# Antibody Fv mutations at the N-terminal strand of a carbon storage regulator

The target was a carbon storage regulator from Symmachiella, possibly a single domain of it. Its site comprised the N-terminal strand, neighboring strands and adjoining loops. All structures and binding effects were computed rather than measured, and may be mistaken.

Target sequence: MLVLTREVGQKVMFNGDIAATVSVIGRDFCDVNISHRDGRPISNVTLRIGMSRQELAHGVWGHLVRLTAQEKAHFAFEIPEGVTFAREA

Starting Fv: VH: EVQLLESGGGLVQPGGSLRLSCAASGFTVGDNTMSWVRQAPGKGLEWVSTIIGDSNPTYDAESVKGRFTISRDNSKNTLYLQMNSLRAEDTAVYYCAKYDEVELGDEIIFWLDPWGQGTLVTVSS VL: QSALTQPRSVSGSPGQSVTISCTGTRSYFGNSNNISWYQQHPGKAPKVIIYDVSRRPSGVPDRFSGSKSGNTASLTISGLQAEDEADYYCSALVNMKELFGGGTKVTVL

Predicted starting complex, target first:
């Protein structure tokens, strides 16, 4: 299990082609855009403080742990065996 | 100078209720992630419940979900564990602990420091 | 029902080294450094001795070291001393839930 900070526009990659990009940081939620690496859209996921984990793609689950005053989101990720997972720094 | 002091342990019958308190000094409970960890006599450590600072989400172990509730009162700088429907298996020393954390790059690292000295809960008829 | 497996006990003579293993599944270790070690003397509260796989809090002697390889974290105590006789627990943070190993008793012969 991995706990990461992300700001708007930062992303993680699954299996080399699926991106989860933070698109909005609100007061108690974040919107995460799921797309291909080339930008073709797939879906959007809204993660809320206190909400159970949600599947992002390929059995990767995430949930929003907290939001900071500097508009950073703390995410916890569960990554199954066989899925590559990378931060696009 | 950061200190945690648990209280409220004792003998209780099965099915009973008990509320544990953890008085904190040297830091603000409401700004910090706090946990309860228990240890049955002669056994290992078992995590019980966690409350996240600032935004108040909670996480519970499956063994206590629906029966135990972690909470805090920021005006008293005190963490609580409300324990309902107690069972013999809940007999343990209950420790209050504070998460320390650090951001290393984009990863958040958590560990428990400090711990209180614990309060004994005995569930027996 | 611990998903983190530790040996029940290890022993060594003063001045020697002992290593405690903590083995989990890939989902606990593969992508995370949220791994800690706690020391507990009899009748006392646990105390953190290693966090972030290998970092020591202030005041913890450098004879305590930690590492991770694959799905196994290790705690090594070098220069073993009598006061190192205690129980040692590894832990991993999984989905914001703390998971402890079963504990290892270290005996100093």

Numbering ran sequentially along each chain. Each step mutated the working design, the best so far, and was compared with it.

## CDR-L1 and CDR-H1

Step 1 combined heavy-chain T33E with light-chain S27D. T33 had grazed target R66, and S27 had hydrogen-bonded to target M1, backbone to backbone. The variant was predicted to bind worse and was dropped. It had no reliable pose, although D27 might have been repelled by nearby target E81.

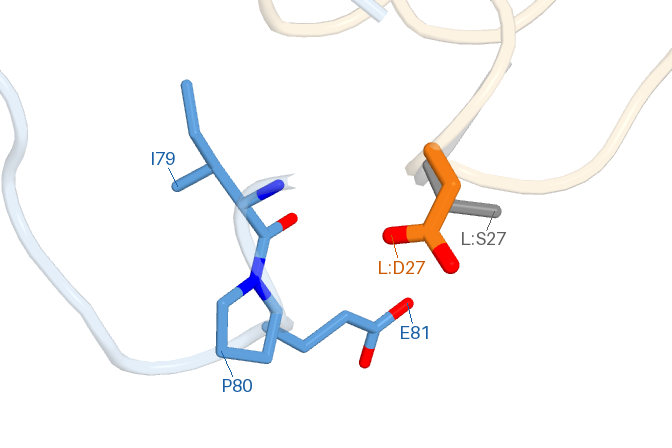
Light-chain S27D, overlaid on the earlier pose near target I79, P80 and E81, with the old side chain gray, the new orange and target residues blue. Each close-up shows one of several predicted models, with close polar atoms joined by dashes; some don't hold up in repeat predictions, and the text doesn't count them.

Step 2 introduced light-chain N31D/S32E. N31 had rested against target I79, and S32 had packed against target M1 and hydrogen-bonded to its backbone. The predicted effect was neutral, and the working design stood. E32 kept only the packing, D31 lost contact, and light-chain R26 lost its salt bridge to target E81, suggesting that these peripheral interactions mattered little.

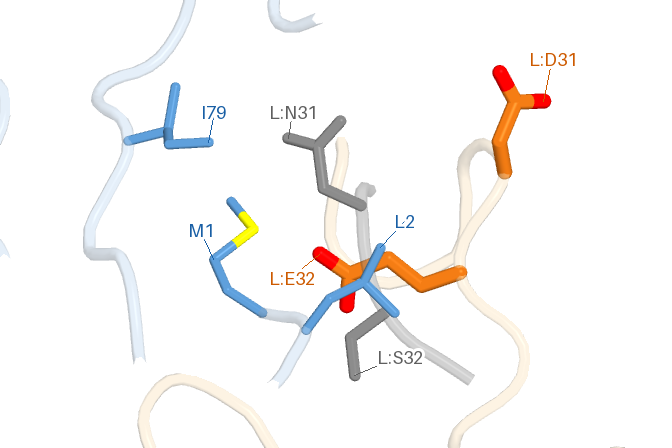
Light-chain N31D/S32E beside target M1, L2 and I79.

## CDR-L3 and the heavy-chain loops

Step 3 paired heavy-chain D54N with light-chain M96F. D54 had lacked stable contacts, while M96 had lain against target V65. Predicted affinity rose, and both mutations were carried forward. F96 spanned target M1, H63 and V65, while N54 brushed target I49 and R66. The aromatic ring plausibly filled this largely nonpolar patch better, although neither mutation was tested alone.

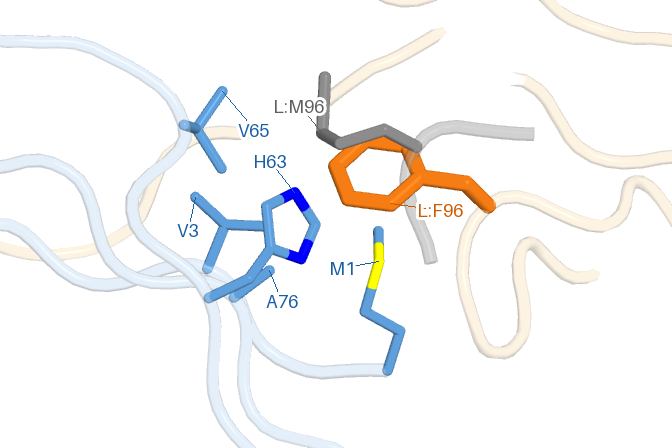
Light-chain M96F among target M1, V3, H63, V65 and A76.

Step 4 combined heavy-chain S55R/Y59K/I108Y with light-chain S32K. S55 had skimmed target I49, G50 and V65, Y59 had grazed target H63, and S32 had bonded to target M1. I108 had paired with the backbone of target V3 and packed against V3, T5 and H74. The variant was predicted to bind less well and was discarded. Y108 gained a hydrogen bond to target H74 but left T5, and heavy-chain E103 and D106 also lost interactions with T5. Tyrosine's bulk may have unsettled CDR-H3, or the added positive charge may have suited this arginine-bearing site poorly.

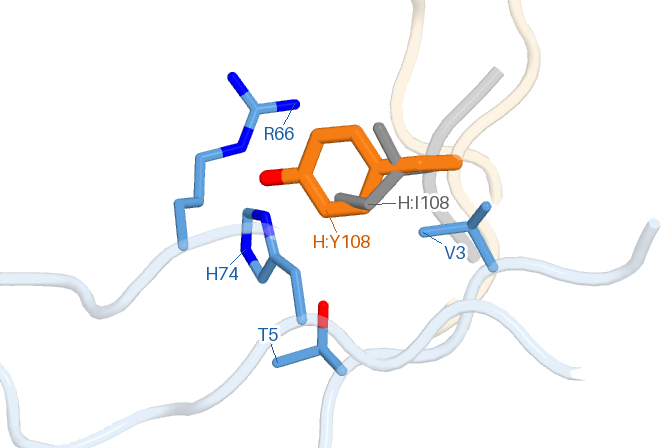
Heavy-chain I108Y near target V3, T5, R66 and H74.

## Along the N-terminal strand

Step 5 joined heavy-chain F110L to light-chain S32I. F110 had packed against target V3, and S32 had hydrogen-bonded to the target M1 backbone. The predicted effect was strongly unfavorable, and neither mutation was kept. No dependable pose emerged, leaving the cause unresolved.

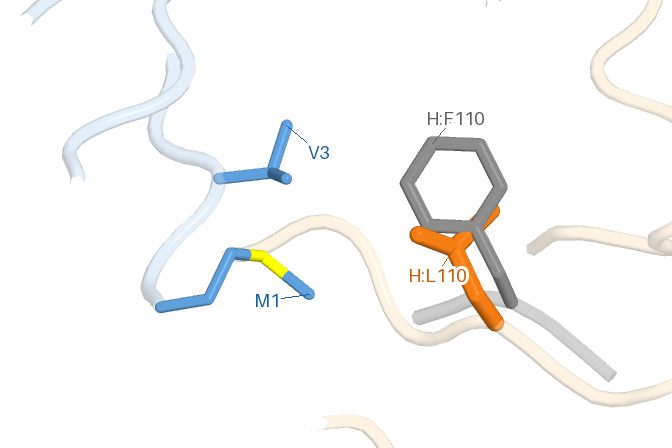
Heavy-chain F110L beside target M1 and V3.

Step 6 introduced heavy-chain E103L/D106W. E103 had touched target T5 and formed a salt bridge with K72. D106 had hydrogen-bonded to target T5 and formed salt bridges with R6 and R87. Predicted affinity fell sharply, and the pair was rejected. No reliable pose remained, probably because hydrophobic side chains could not replace carboxylates facing basic residues.

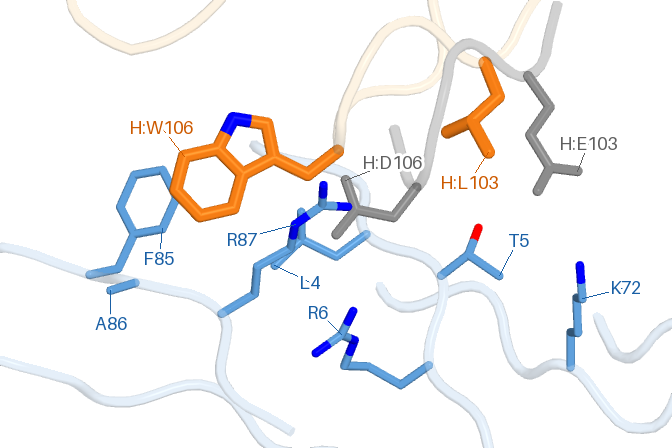
Heavy-chain E103L/D106W near target T5, R6, K72 and R87.

Step 7 tested light-chain S27R/S32G. S27 by then had no stable contact, while S32 still bonded to target M1. The variant was predicted to bind about equally well and was not adopted. R27 remained unengaged, and G32 only grazed target M1 and L2. Light-chain N33 took over the hydrogen bond to the M1 backbone, which may have made the serine dispensable.

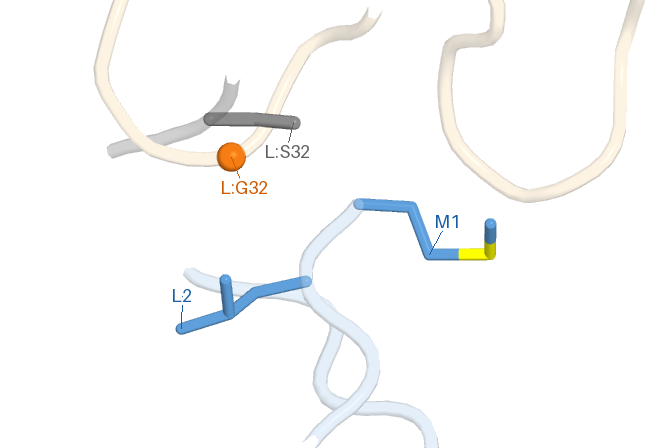
Light-chain S32G beside target M1 and L2.

## CDR-H2 and its surroundings

Step 8 introduced heavy-chain S55N/P57L. S55 had lightly touched target I49, G50 and V65, and P57 had rested on G50. The predicted effect was favorable, and the variant became the working design. N55 hydrogen-bonded to the backbone of target G50, L64 and V65, while L57 covered target G50, M51 and H63. The amide probably reached exposed backbone that serine could not, and leucine offered more packing surface.

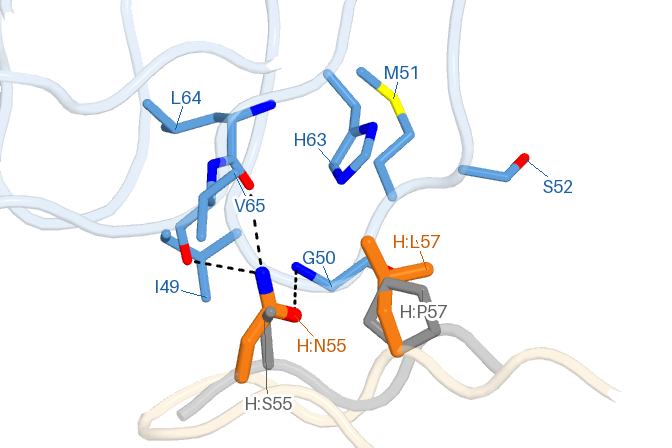
Heavy-chain S55N/P57L near target G50, M51, H63, L64 and V65.

Step 9 tested heavy-chain L57Y/E101Y, replacing that leucine and a glutamate that had formed a salt bridge with target R66. Predicted affinity dropped steeply, and both mutations were discarded. The pose was uncertain, but lost charge pairing or crowding by the rings could have contributed.

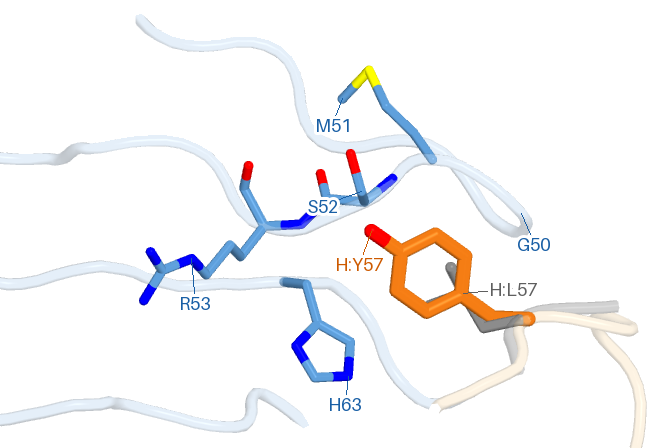
Heavy-chain L57Y overlaid on the earlier pose near target G50, M51, S52, R53 and H63.

## Both ends of the site

Step 10 combined heavy-chain G30Y/E107M/F110L with light-chain N34Y. G30 had lacked contacts, F110 had packed against target V3, and N34 had grazed target M1. E107 had lain against target L2, L4 and R87, forming a salt bridge with the last. The variant was predicted to bind better, and all four mutations were retained.

Y34 packed against target M1 and hydrogen-bonded to the V3 backbone, while M107 kept the L2 and R87 packing without the salt bridge. Y30 only brushed target G50, and L110 target M1 and V3. Tyrosine's reach to the strand may have helped, though no mutation was isolated. The tolerance of F110L here pointed to light-chain S32I, or the different background, as the problem in step 5.

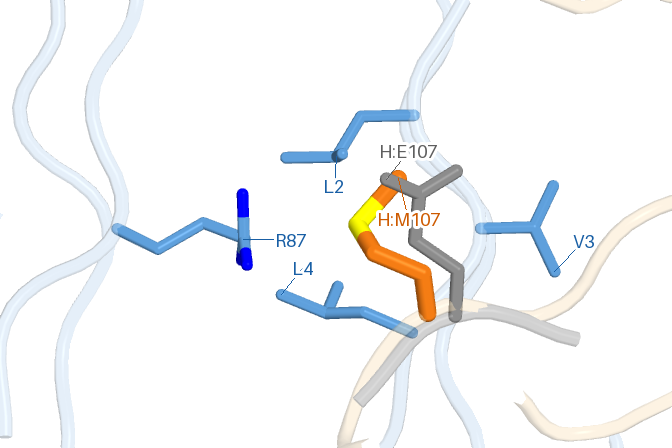
Heavy-chain E107M beside target L2, V3, L4 and R87.

Step 11 restored two starting residues through heavy-chain N55S and light-chain Y34N. N55 had by then packed against target G50 and bonded to the M51 backbone, while Y34 had engaged target M1 and V3. The predicted effect was severely detrimental, and the reversions were dropped. S55 barely reached target G50, and N34 lost contact. At least one of the longer side chains therefore appeared important.

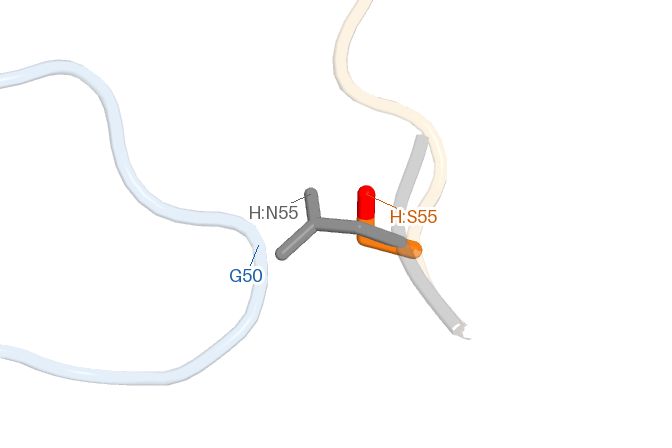
Heavy-chain N55S near target G50, with the old binder overlaid on the new pose.

## CDR-H3 and neighboring loops

Step 12 combined heavy-chain D106M/L110W with light-chain R26E/L93Y. D106 had engaged target T5, R6 and R87, L110 had grazed target M1 and V3, L93 had packed against M1, and R26 had been free. Predicted affinity fell substantially, and the set was rejected. No pose was reliable. As in step 6, losing the aspartate was a likely cause, although the larger rings might also have crowded target M1.

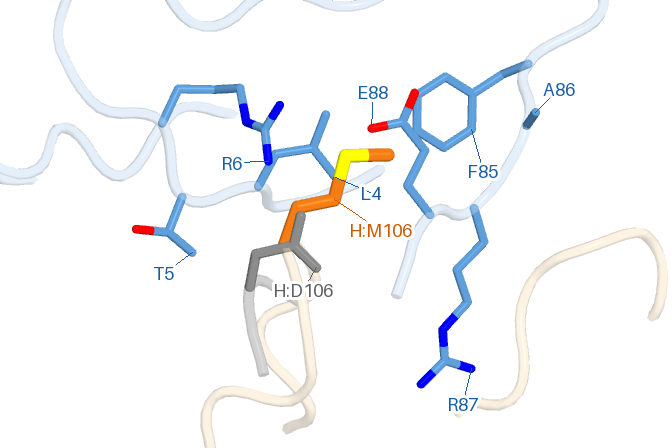
Heavy-chain D106M near target T5, R6, F85 and R87.

Step 13 introduced heavy-chain Y59H/L110H. Y59 had packed against and hydrogen-bonded to target E78, while L110 had lightly touched target M1 and V3. The variant was predicted to bind worse and was set aside. H110 packed against target V3, but H59 lost contact and the CDR-H2 hydrogen bonds rearranged. Histidine was probably too short to reach E78.

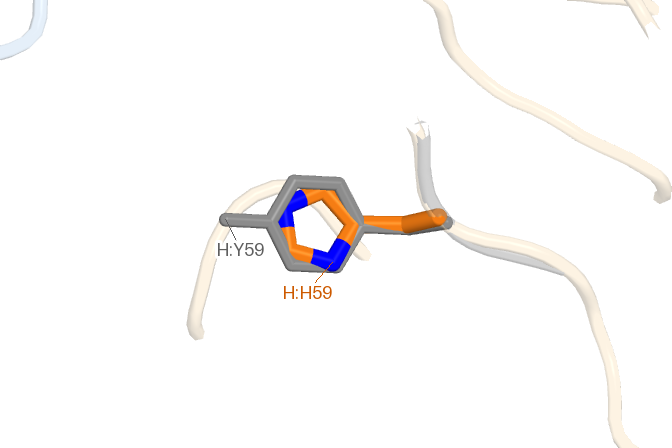
Heavy-chain Y59H, with the old binder overlaid on the new pose and no target residue close enough to draw.

Step 14 tested heavy-chain L57G/I108D. L57 had covered target S52, R53 and H63, and I108 had packed against target V3, L4 and H74. The predicted effect was a large loss, and the working design stood. G57 made no stable contact. D108 kept its backbone pairing with target V3 and gained a salt bridge to R66 and a hydrogen bond to H74. These polar gains apparently could not offset the lost nonpolar packing.

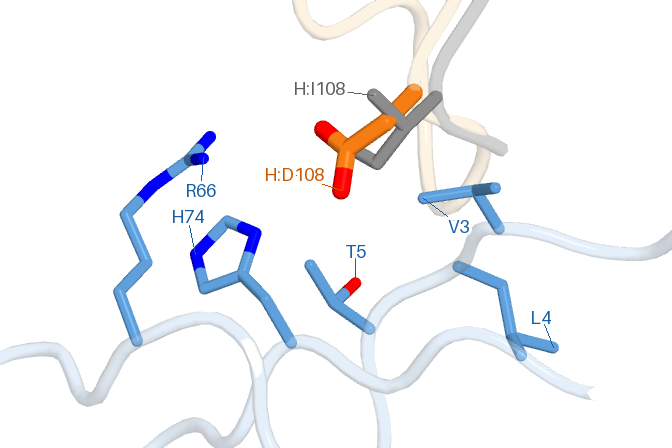
Heavy-chain I108D among target V3, L4, T5, R66 and H74.

Step 15 introduced heavy-chain I108L/L110R. I108 had paired with and packed along the target strand at V3, which L110 had grazed along with M1. Predicted affinity declined sharply, and neither mutation was kept. No dependable pose was obtained. Leucine lacks the beta-branching that favors strand geometry, and arginine would have brought charge to a nonpolar patch, so either could have been responsible.

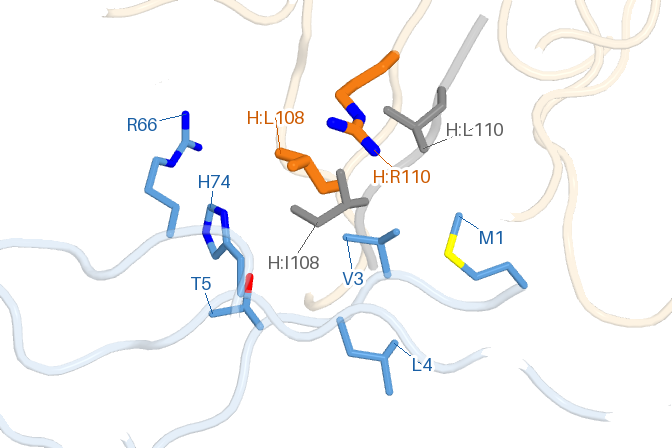
Heavy-chain I108L/L110R near target M1, V3, L4 and H74.

Step 16 tested heavy-chain G53A/W111Y, at positions that had made no stable target contact. The variant was predicted to bind better and was adopted. A53 grazed target V65 and R66, while Y111 remained unengaged. Elsewhere, the heavy-chain D31 backbone bonded to target R66 and L110 packed against target V3, while E103 lost its salt bridge to target K72. The mutated residues' own contacts explained little, suggesting an indirect effect on loop shape.

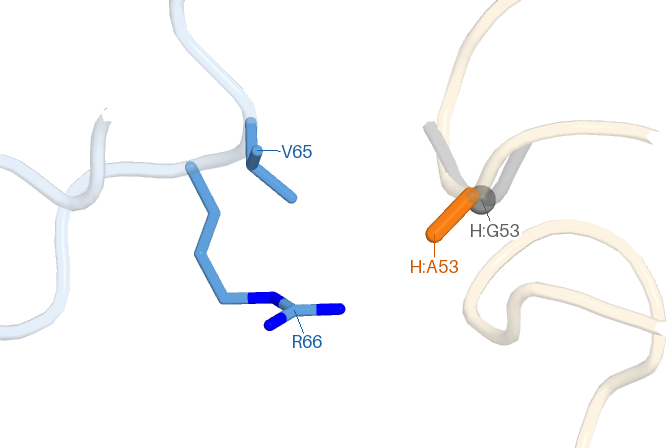
Heavy-chain G53A beside target V65 and R66.

## The resulting interface

The best design came from step 16. It carried heavy-chain G30Y/G53A/D54N/S55N/P57L/E107M/F110L/W111Y and light-chain N34Y/M96F, and was predicted to bind far better than the starting Fv, with a confidently modelled interface.

Final Fv: VH: EVQLLESGGGLVQPGGSLRLSCAASGFTVYDNTMSWVRQAPGKGLEWVSTIIANNNLTYDAESVKGRFTISRDNSKNTLYLQMNSLRAEDTAVYYCAKYDEVELGDMIILYLDPWGQGTLVTVSS VL: QSALTQPRSVSGSPGQSVTISCTGTRSYFGNSNYISWYQQHPGKAPKVIIYDVSRRPSGVPDRFSGSKSGNTASLTISGLQAEDEADYYCSALVNFKELFGGGTKVTVL

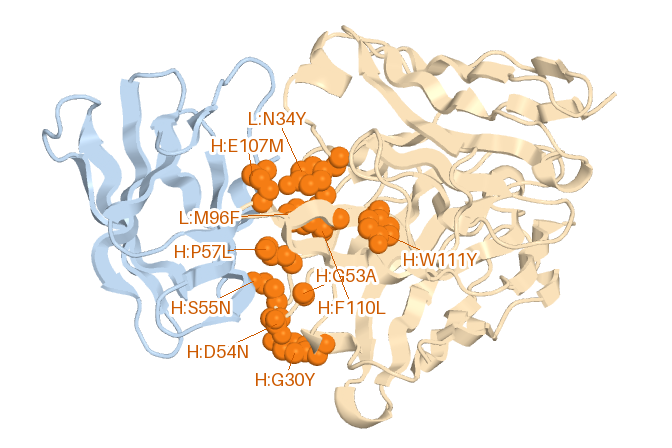
The final complex, with the target pale blue, the binder pale orange and side chains differing from the start as orange spheres.

Because mutations were made in groups, the preferences at individual positions remained inferences. The predictions favored CDR-H3 backbone pairing with target V3 and T5, with isoleucine at heavy-chain 108 and methionine tolerated at 107. They also favored acids at heavy-chain 106, facing target R6 and R87, and at 101, facing target R66. Around target M1, the favored residues were aromatic: light-chain Y34 reaching the V3 backbone, and F96 extending to target H63, A76 and E78. In CDR-H2, they were asparagines at heavy-chain 54 and 55 for exposed backbone around target G50 and M51, leucine at 57 for packing, and tyrosine at 59 for target E78.

The predictions argued against replacing heavy-chain D106 or E101 with bulky uncharged residues, substituting heavy-chain I108, shortening heavy-chain N55 and light-chain Y34 together, or trading nonpolar packing for additional salt bridges.